# Substitutions in a minibinder for a DUF304 protein

The target is the DUF304 domain-containing protein from Roseivirga seohaensis.

Target sequence: MTKDKLEIGVNKLKTGFFALILIGLALSPRYFIDFNNIVAQDIITLSFSTFMCYCSYRYFIKRILMGPIITLTREFIKVKDEDTEHIYTWATIKKVKVVTEKNIEGKDVSRTMLSIWTTTKDKLDEFFISDIEMNSDDIRELINSYQNGTAANNVYKT

Starting binder sequence: SEFAEAARLFIYVAAIGFALSPNPVSEPQERWFIFSTLILLKFIDEEEAREEAREKRREREAQ

Modelled complex:
């Protein structure tokens, strides 16, 4: 059974946790810098802390405030990337894949990508979705459910 | 991708600056830098993946 509309956003708990970690780390040099005798490595540390605060805002806080990343309806899938929304009607979609790769560069790190092939231009569009509030298996199943529901409807409307 | 390369260069320059510092880096400062760097590299990689996907979409739309 599919809902009329399903919106999937960023995992706010995980993303907020990392934002707080970065800000906390950026503030922690106060415990080992002697502000009465600042040396060259303290300048490097403070510059790095400033960069960490910028990253916390840009990559976490801004993402939390964006709203839904993926919107599924019976007619289309909509994917938001920064300020741009990309809308794909199910009728124009040839194939959708959700792929998670692990152990990137010999580390236990994972990356989840949403890939959409369209019939109108025979093009592949890829979207990074590792930070959504749903795991890759669940989002793959939901996408298949909405896509299959549309295909069944199209058969009956001939 | 220009941001990701600049950010990685900044991290490398910071690491080199610590290594060439006339004063030894304290153990808390070293742990702080390593841990902070690991977290930052994860997110630089994520942003690079997003930028690559956007660039591929723009190139395909221009054809």
């Amino acid at each position: 059974m599919t809902k009329d509309k399903l919106e999937i956003g960023v995992n706010k708990l995980k993303t907020g946790f990392f934002a707080l970690i970065l800000i906390g780390l950026a503030l922690s040099p106060r415990y080992f810098i002697d502000f009465n005798n600042i040396v060259a490595q303290d300048i490097i540390t403070l510059s790095f802390s400033t960069f960490m605060c910028y990253c916390s805002y840009r990559y976490f806080i801004k993402r939390i405030l964006m709203g839904p990343i993926i919107t599924l309806t019976r007619e289309f899938i909509k994917v938001k990337d920064e300020d741009t929304e990309h809308i794909y009607t199910w009728a124009t979609i040839k194939k959708v894949k959700v792929v998670t790769e692990k152990n990137i560069e010999g580390k236990d790190v994972s990356r989840t990508m949403l890939s959409i092939w369209t019939t109108t231009k025979d093009k592949l569009d890829e979207f990074f979705i590792s930070d959504i509030e749903m795991n890759s298996d669940d989002i793959r199943e939901l996408i298949n459910s909405y896509q299959n529901g549309t295909a069944a409807n199209n058969v009956y409307k001939t | 991708s220009e941001f990701a390369e600049a950010a990685r260069l900044f991290i490398y320059v910071a690491a080199i600056g610590f290594a060439l510092s006339p004063n030894p880096v304290s153990e808390p400062q070293e742990r702080w830098f390593i841990f902070s760097t690991l977290i930052l590299l994860k997110f630089i990689d994520e942003e690079e993946a997003r930028e690559e996907a956007r660039e591929k979409r723009r190139e395909r739309e221009a054809q």

All structures and effects on binding described here come from computed models of the complex, not from measurements.

## The two ends of the binder's second helix

What is the predicted effect of the binder substitutions Gln29Arg + Asp45Glu on binding?

Negative. Early in helix 2, Gln29 hydrogen-bonds to target Thr45, and arginine trades that bond for a salt bridge with target Asp42. Farther along, Glu45 reaches target Val109. Losing the Thr45 bond may outweigh these gains, though neither substitution is tested alone. The starting design remains the reference, the best design so far, on which each variant is built.

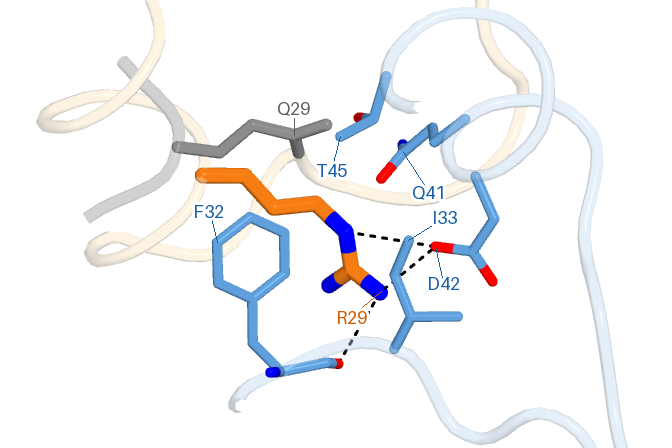
Gln29Arg, with the old side chain in gray, the new one in orange and target residues, including Phe32, Asp42 and Thr45, in blue. Each close-up shows one of several predicted models, with close polar atoms joined by dashes; the text follows the consensus of the predictions, so the two can differ.

Does Phe10Met + Val25Arg + Arg57Gln + Ala62Met help or hurt?

It hurts predicted binding. Late in helix 2, Arg57 pairs with target Asp81 and hydrogen-bonds to the backbone of target Glu126. Shorter, neutral glutamine does neither. In helix 1, Met10 keeps target Phe51 but loses Ser47 and Phe48. These losses probably matter more than positions 25 and 62, which make little or no contact.

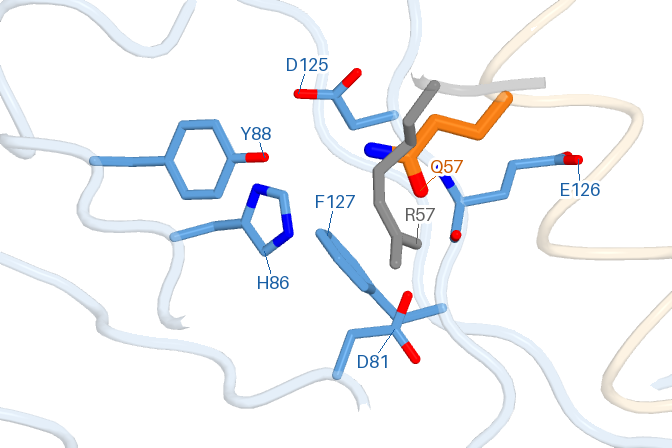
Arg57Gln beside target Asp81, Asp125, Glu126 and Phe127.

True or false: relative to the reference, Gln29Ser + Glu61Asp would favor binding?

False; predicted binding is far weaker. Ser29 still touches target Phe32 but loses the bond to Thr45, presumably because it is too short. Binder residue 61 only grazes the target in either form, making position 29 the likelier cause.

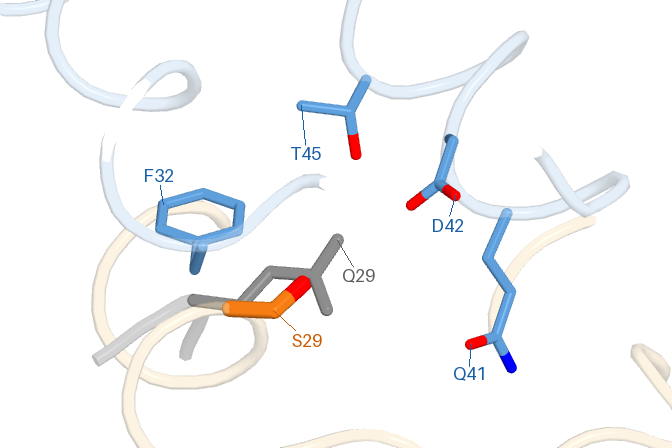
Gln29Ser with target Phe32, Gln41, Asp42 and Thr45.

## The target's aromatic face and its polar edge

Suppose Ala7Val + Ala14Leu + Phe43Gln + Gln63Leu is introduced. Is binding predicted to drop?

Yes, a drop is predicted. Midway along helix 2, Phe43 rests against target Phe18, Tyr59 and Phe60, and polar glutamine loses the first of these. In helix 1, Val7 keeps target Phe51 and Leu14 gains Ile44 and Phe48, but binder Phe10 and Leu40 shed hydrophobic contacts. Leu63 stays clear. No single substitution can be blamed.

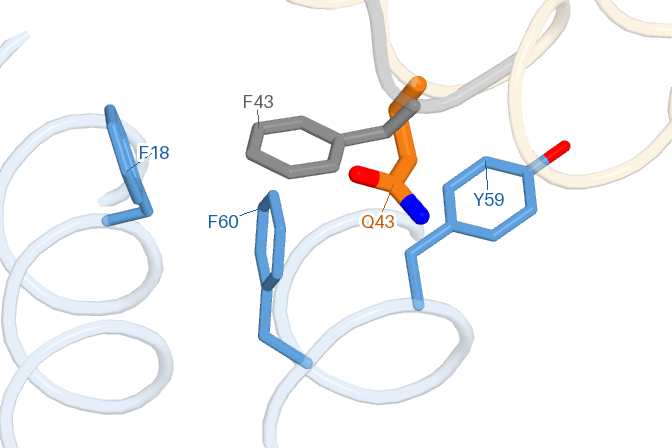
Phe43Gln against target Phe18, Tyr59 and Phe60.

Does binding survive Phe3Met + Phe33Ala intact?

No, it is predicted to weaken sharply. At the start of helix 1, Phe3 contacts target Phe51, Tyr54 and Tyr59, whereas methionine keeps only Tyr54. In helix 2, Ala33 no longer reaches target Phe48. Broad rings probably cover this aromatic surface better than the replacements can.

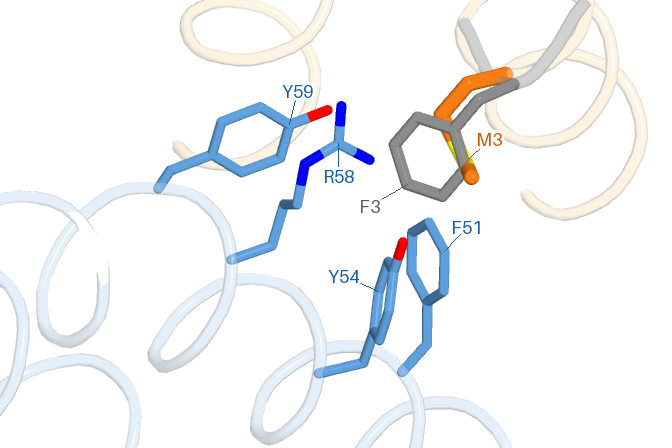
Phe3Met near target Phe51, Tyr54, Arg58 and Tyr59.

What is the expected effect of Ala7Ile + Ile11Val on binding?

Negative. In helix 1, Ile7 adds target Cys55 to its Phe51 contact, and Val11 stays on target Phe48. However, binder Leu40 loses target Phe51 and Met52. Redistributing bulk on one helix may disturb how the other sits.

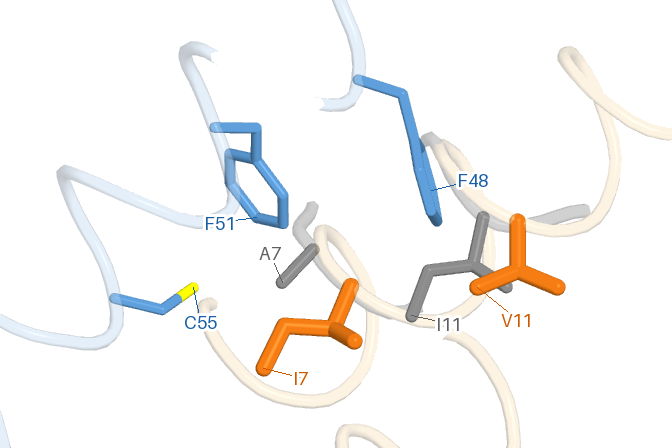
Ala7Ile + Ile11Val facing target Phe48, Phe51 and Cys55.

Is Gln29Met + Phe43Lys predicted to help or hurt?

Neither, so it is not carried forward. Met29 replaces the hydrogen bond to target Thr45 with close packing, suggesting that a long, uncharged side chain can serve here. Lys43 loses target Phe18 but keeps Tyr59 and Phe60, perhaps through its hydrocarbon stem.

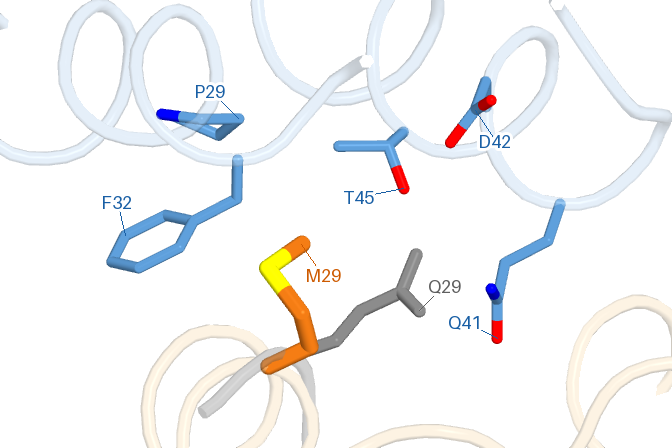
Gln29Met beside target Phe32, Asp42 and Thr45.

True or false: Phe18Tyr + Pro24Asn would improve on the reference?

False; predicted binding is about the same, and the reference stays. At the end of helix 1, Tyr18 retains target Gln41 and Ile44 and adds a hydrogen bond to Thr45. In the binder's loop, Asn24 gains a backbone hydrogen bond to target Gln41. Such bonds may only repay the cost of taking polar groups out of water.

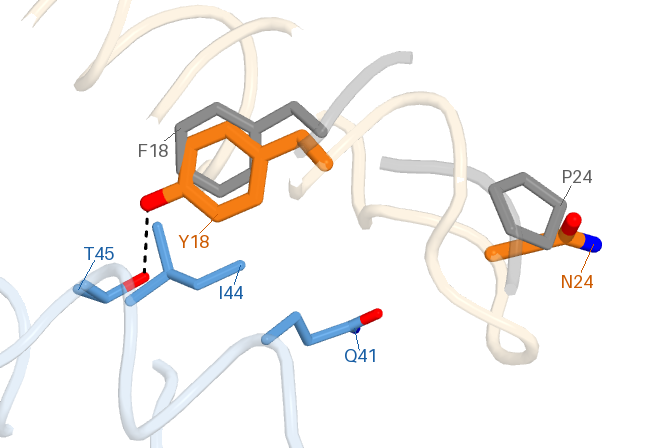
Phe18Tyr + Pro24Asn with target Gln41, Ile44 and Thr45.

Assume Ile11Leu + Leu38Asn + Phe43Met + Arg57Tyr is introduced. Would binding fall?

Yes, it is predicted to fall. Tyr57 hydrogen-bonds to target Ser115 but gives up arginine's salt bridge with target Asp81. Leu11 keeps target Phe48, Met43 exchanges target Phe18 for Leu22, and Asn38 has no lasting contact. As with glutamine at position 57, the missing positive charge is a plausible cause.

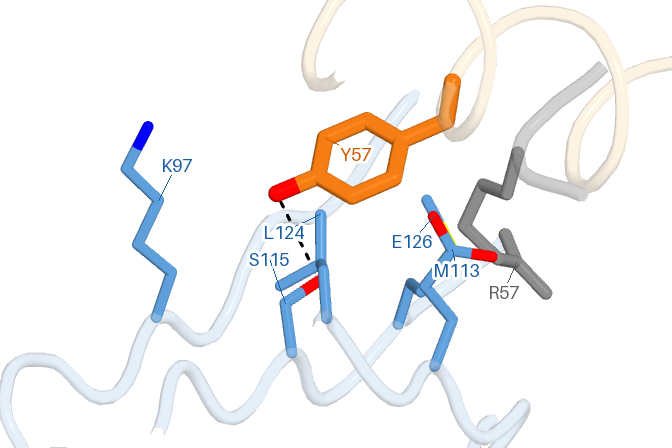
Arg57Tyr, with the old binder laid onto the new pose, near target Met113, Ser115, Leu124 and Glu126.

Does binding withstand Ile11Asp + Gly17Glu + Phe18Leu + Ala62Gly?

No, the prediction is far worse. The binder cannot be placed reliably, so there are no new contacts to interpret. In the reference, Ile11 lies against target Phe48, while Gly17 and binder Phe18 sit near target Ile44. Putting acids on this hydrophobic face of helix 1 is probably costly.

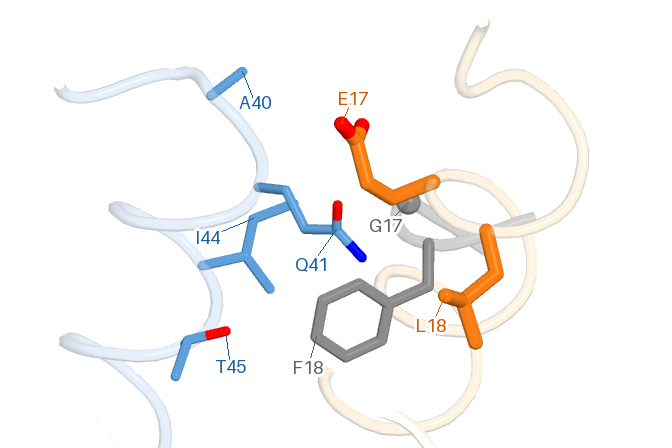
Phe18Leu and Gly17Glu near target Ala40, Gln41, Ile44 and Thr45.

## The surface around target Phe128

How is Ala14Leu + Glu47Arg predicted to affect binding?

Positively, and this variant becomes the reference. In helix 2, Glu47 pairs with target Arg58 and touches Tyr59. Arginine instead pairs with target Asp131, hydrogen-bonds to the Tyr59 backbone and lies against Tyr59, Phe60 and Phe128, despite the like charge of nearby target Arg63. In helix 1, Leu14 contacts target Ile44 and Phe48, which alanine hardly reaches. Both longer side chains may contribute, although Ala14Leu also appears in an earlier, weaker combination.

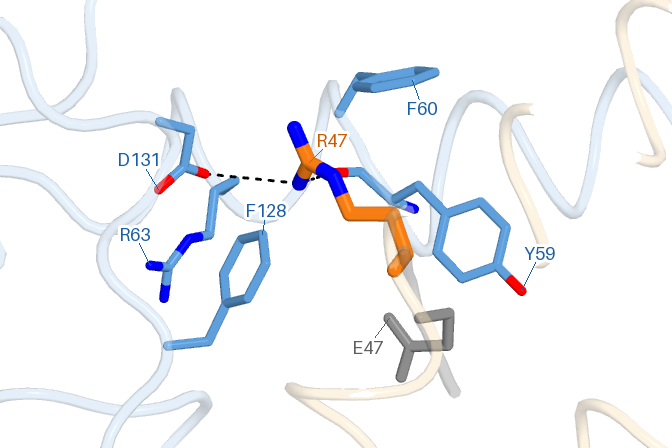
Glu47Arg, with the old binder laid onto the new pose, among target Tyr59, Phe60, Arg63, Phe128 and Asp131.

Does Pro28Gly + Thr37Val + Glu46Leu + Ala49Pro help or hurt?

It helps predicted binding, and all four helix 2 substitutions join the reference. Val37 swaps a hydroxyl for a methyl and settles against target Phe48. Pro49 adds target Phe128 to its Arg111 contact, Leu46 offers target Val109 a nonpolar partner, and Gly28 has no stable contact. A better hydrophobic match may explain the gain, but the credit cannot be divided.

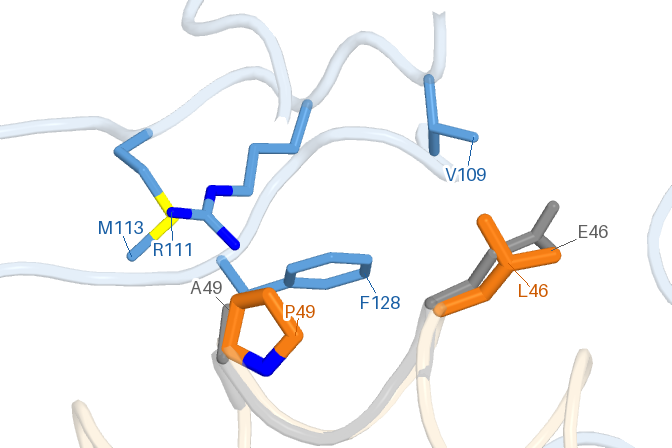
Ala49Pro and Glu46Leu beside target Val109, Arg111, Met113 and Phe128.

## The binder's loop and its neighbors

True or false: Asn23Pro + Ser36Asn would favor binding over the reference?

False; it is predicted to disfavor binding. In the loop, Pro23 lacks a backbone amide hydrogen and loses asparagine's backbone bond to target Gln41. Asn36 keeps target Phe48 and Met52 but places a larger polar group against them, while binder Trp32 and Phe35 lose packing against target Leu25. Either substitution could be responsible.

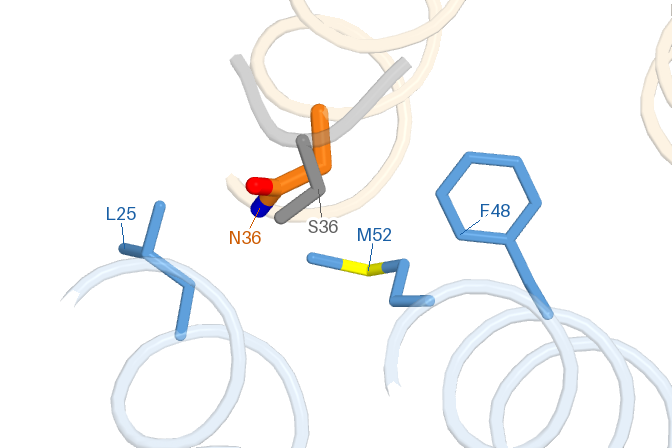
Ser36Asn with target Leu25, Phe48 and Met52.

If Ser21Ala + Gln29Val is introduced, is binding expected to drop?

Yes, it is expected to drop. Ala21 still touches target Gln41 but loses the backbone bond to it. Short, branched Val29 keeps target Phe32 but cannot make the hydrogen bonds that glutamine now forms with target Asp42 and Thr45. It may also lack methionine's compensating reach.

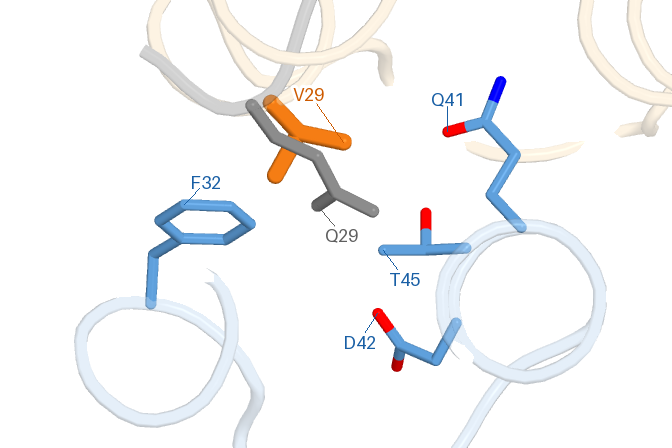
Gln29Val near target Phe32, Gln41, Asp42 and Thr45.

Does binding come through Pro24Asp + Glu30Gln intact?

Yes, predicted binding stays about level, and the reference is unchanged. Neither loop position 24 nor helix position 30 holds a steady contact before or after, which probably explains why the altered charges are tolerated.

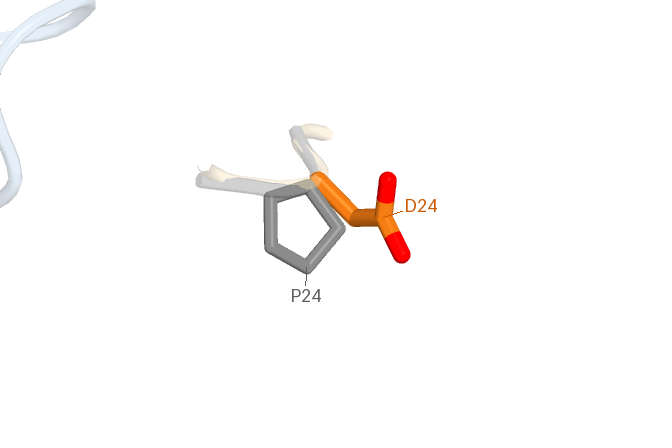
Pro24Asp, with no target residue close enough to be drawn.

## Charged and aromatic contacts along the helices

What is the predicted effect of Tyr12Glu + Leu46Glu + Arg47Glu + Pro49Ile?

Negative, and strongly so. Glu47 returns to target Arg58, giving up Asp131, Phe60, Phe128 and the bond to the Tyr59 backbone. Glu46 moves from target Val109 to Phe128, Ile49 adds target Met113, and Glu12 stays off the interface. Dismantling the Arg47 network is a likely contributor, though it is not isolated.

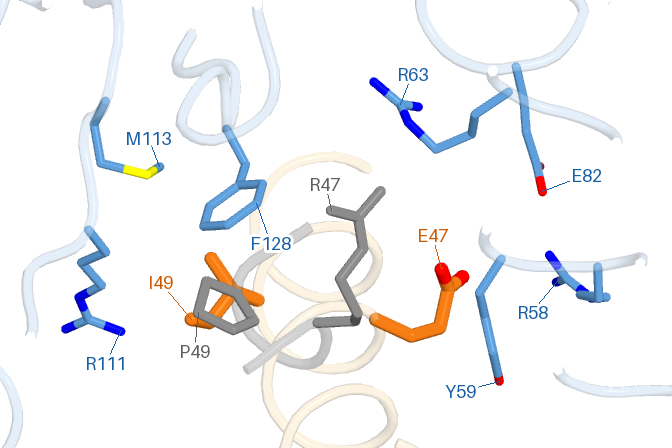
Arg47Glu and Pro49Ile among target Arg58, Tyr59, Arg111, Met113 and Phe128.

Would Phe3Gln + Gln29Glu + Phe33Tyr + Arg60His help or hurt?

It hurts predicted binding greatly. Gln3 hydrogen-bonds to target Arg58 but abandons the aromatic cluster. Glu29 loses its bonds to target Asp42 and Thr45, and may repel the former. His60 loses the salt bridge with target Asp125. Tyr33 gains hydrogen bonds to target Thr45, apparently too little to compensate.

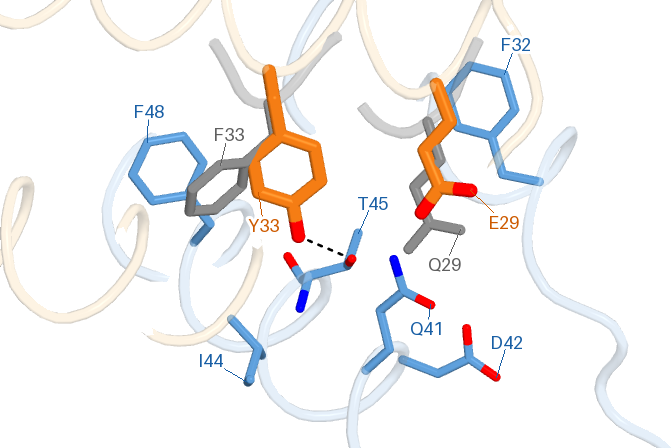
Phe33Tyr and Gln29Glu beside target Phe32, Asp42, Thr45 and Phe48.

True or false: compared with the reference, Gln29Val + Arg54Glu + Lys56Tyr + Glu61Ala would favor binding?

False; predicted binding is far weaker. Binder positions 54 and 56 lose their salt bridges with target Glu82 and Glu126, and the binder shifts. Glu54 finds target Arg111 but sits near the like charge of Glu126, while Ala61 meets target Lys97 and Trp117. Val29 touches target Thr45 without hydrogen-bonding. The lost charge pairs may help hold helix 2 in place.

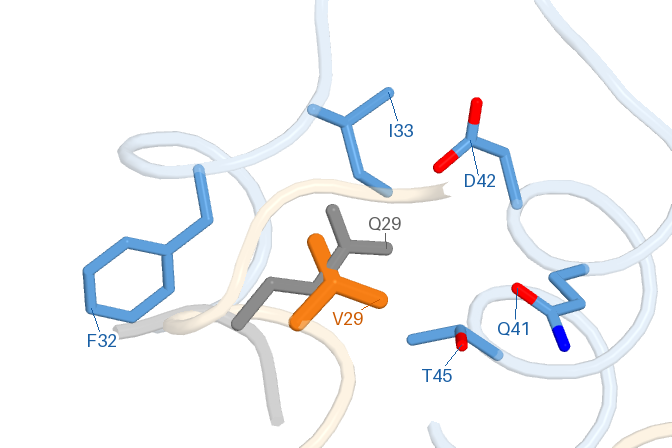
Gln29Val with target Phe32, Ile33, Asp42 and Thr45.

## The whole interface

The best design carries Ala14Leu + Pro28Gly + Thr37Val + Glu46Leu + Glu47Arg + Ala49Pro. It is predicted to bind far better than the starting design, with a confidently modelled interface.

Its sequence: SEFAEAARLFIYVLAIGFALSPNPVSEGQERWFIFSVLILLKFIDLREPREEAREKRREREAQ

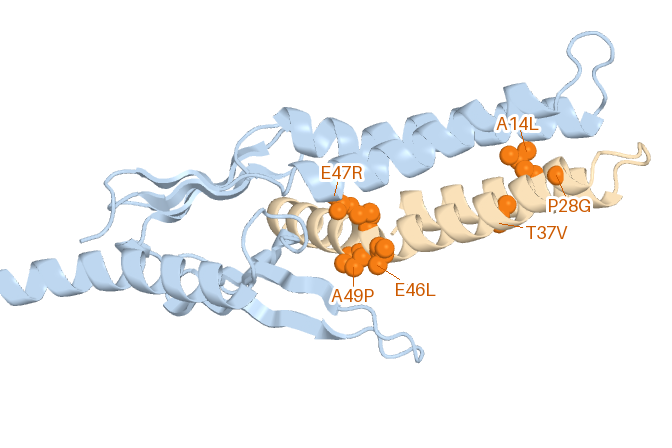
The final complex, with the target in pale blue, the binder in pale orange and side chains that differ from the start as orange spheres.

What does this target want from a binder?

Because every variant combines substitutions, preferences at single positions are inferences. The predictions favor broad hydrophobic coverage of the target's helices, especially around its Phe48 and Phe51. The binder supplies this through aromatic rings at positions 3, 10, 18, 32 and 33 and aliphatic side chains at 11, 14, 37 and 40, with small residues at 7 and 36. At the polar edge, the predictions favor a loop whose backbone bonds to target Gln41, and a long, uncharged residue 29, such as glutamine or methionine, reaching target Thr45.

Farther along helix 2, they favor Arg47 facing target Asp131, flanked by nonpolar Leu46 and Pro49. Basic side chains at 54, 56, 57 and 60 then meet target Glu82, Glu126, Asp81 and Asp125, respectively. The predictions argue against acids on the contact face of helix 1, removing that helix's contacting rings, short or charged residues at 29, and stripping positive charge from the far end of helix 2.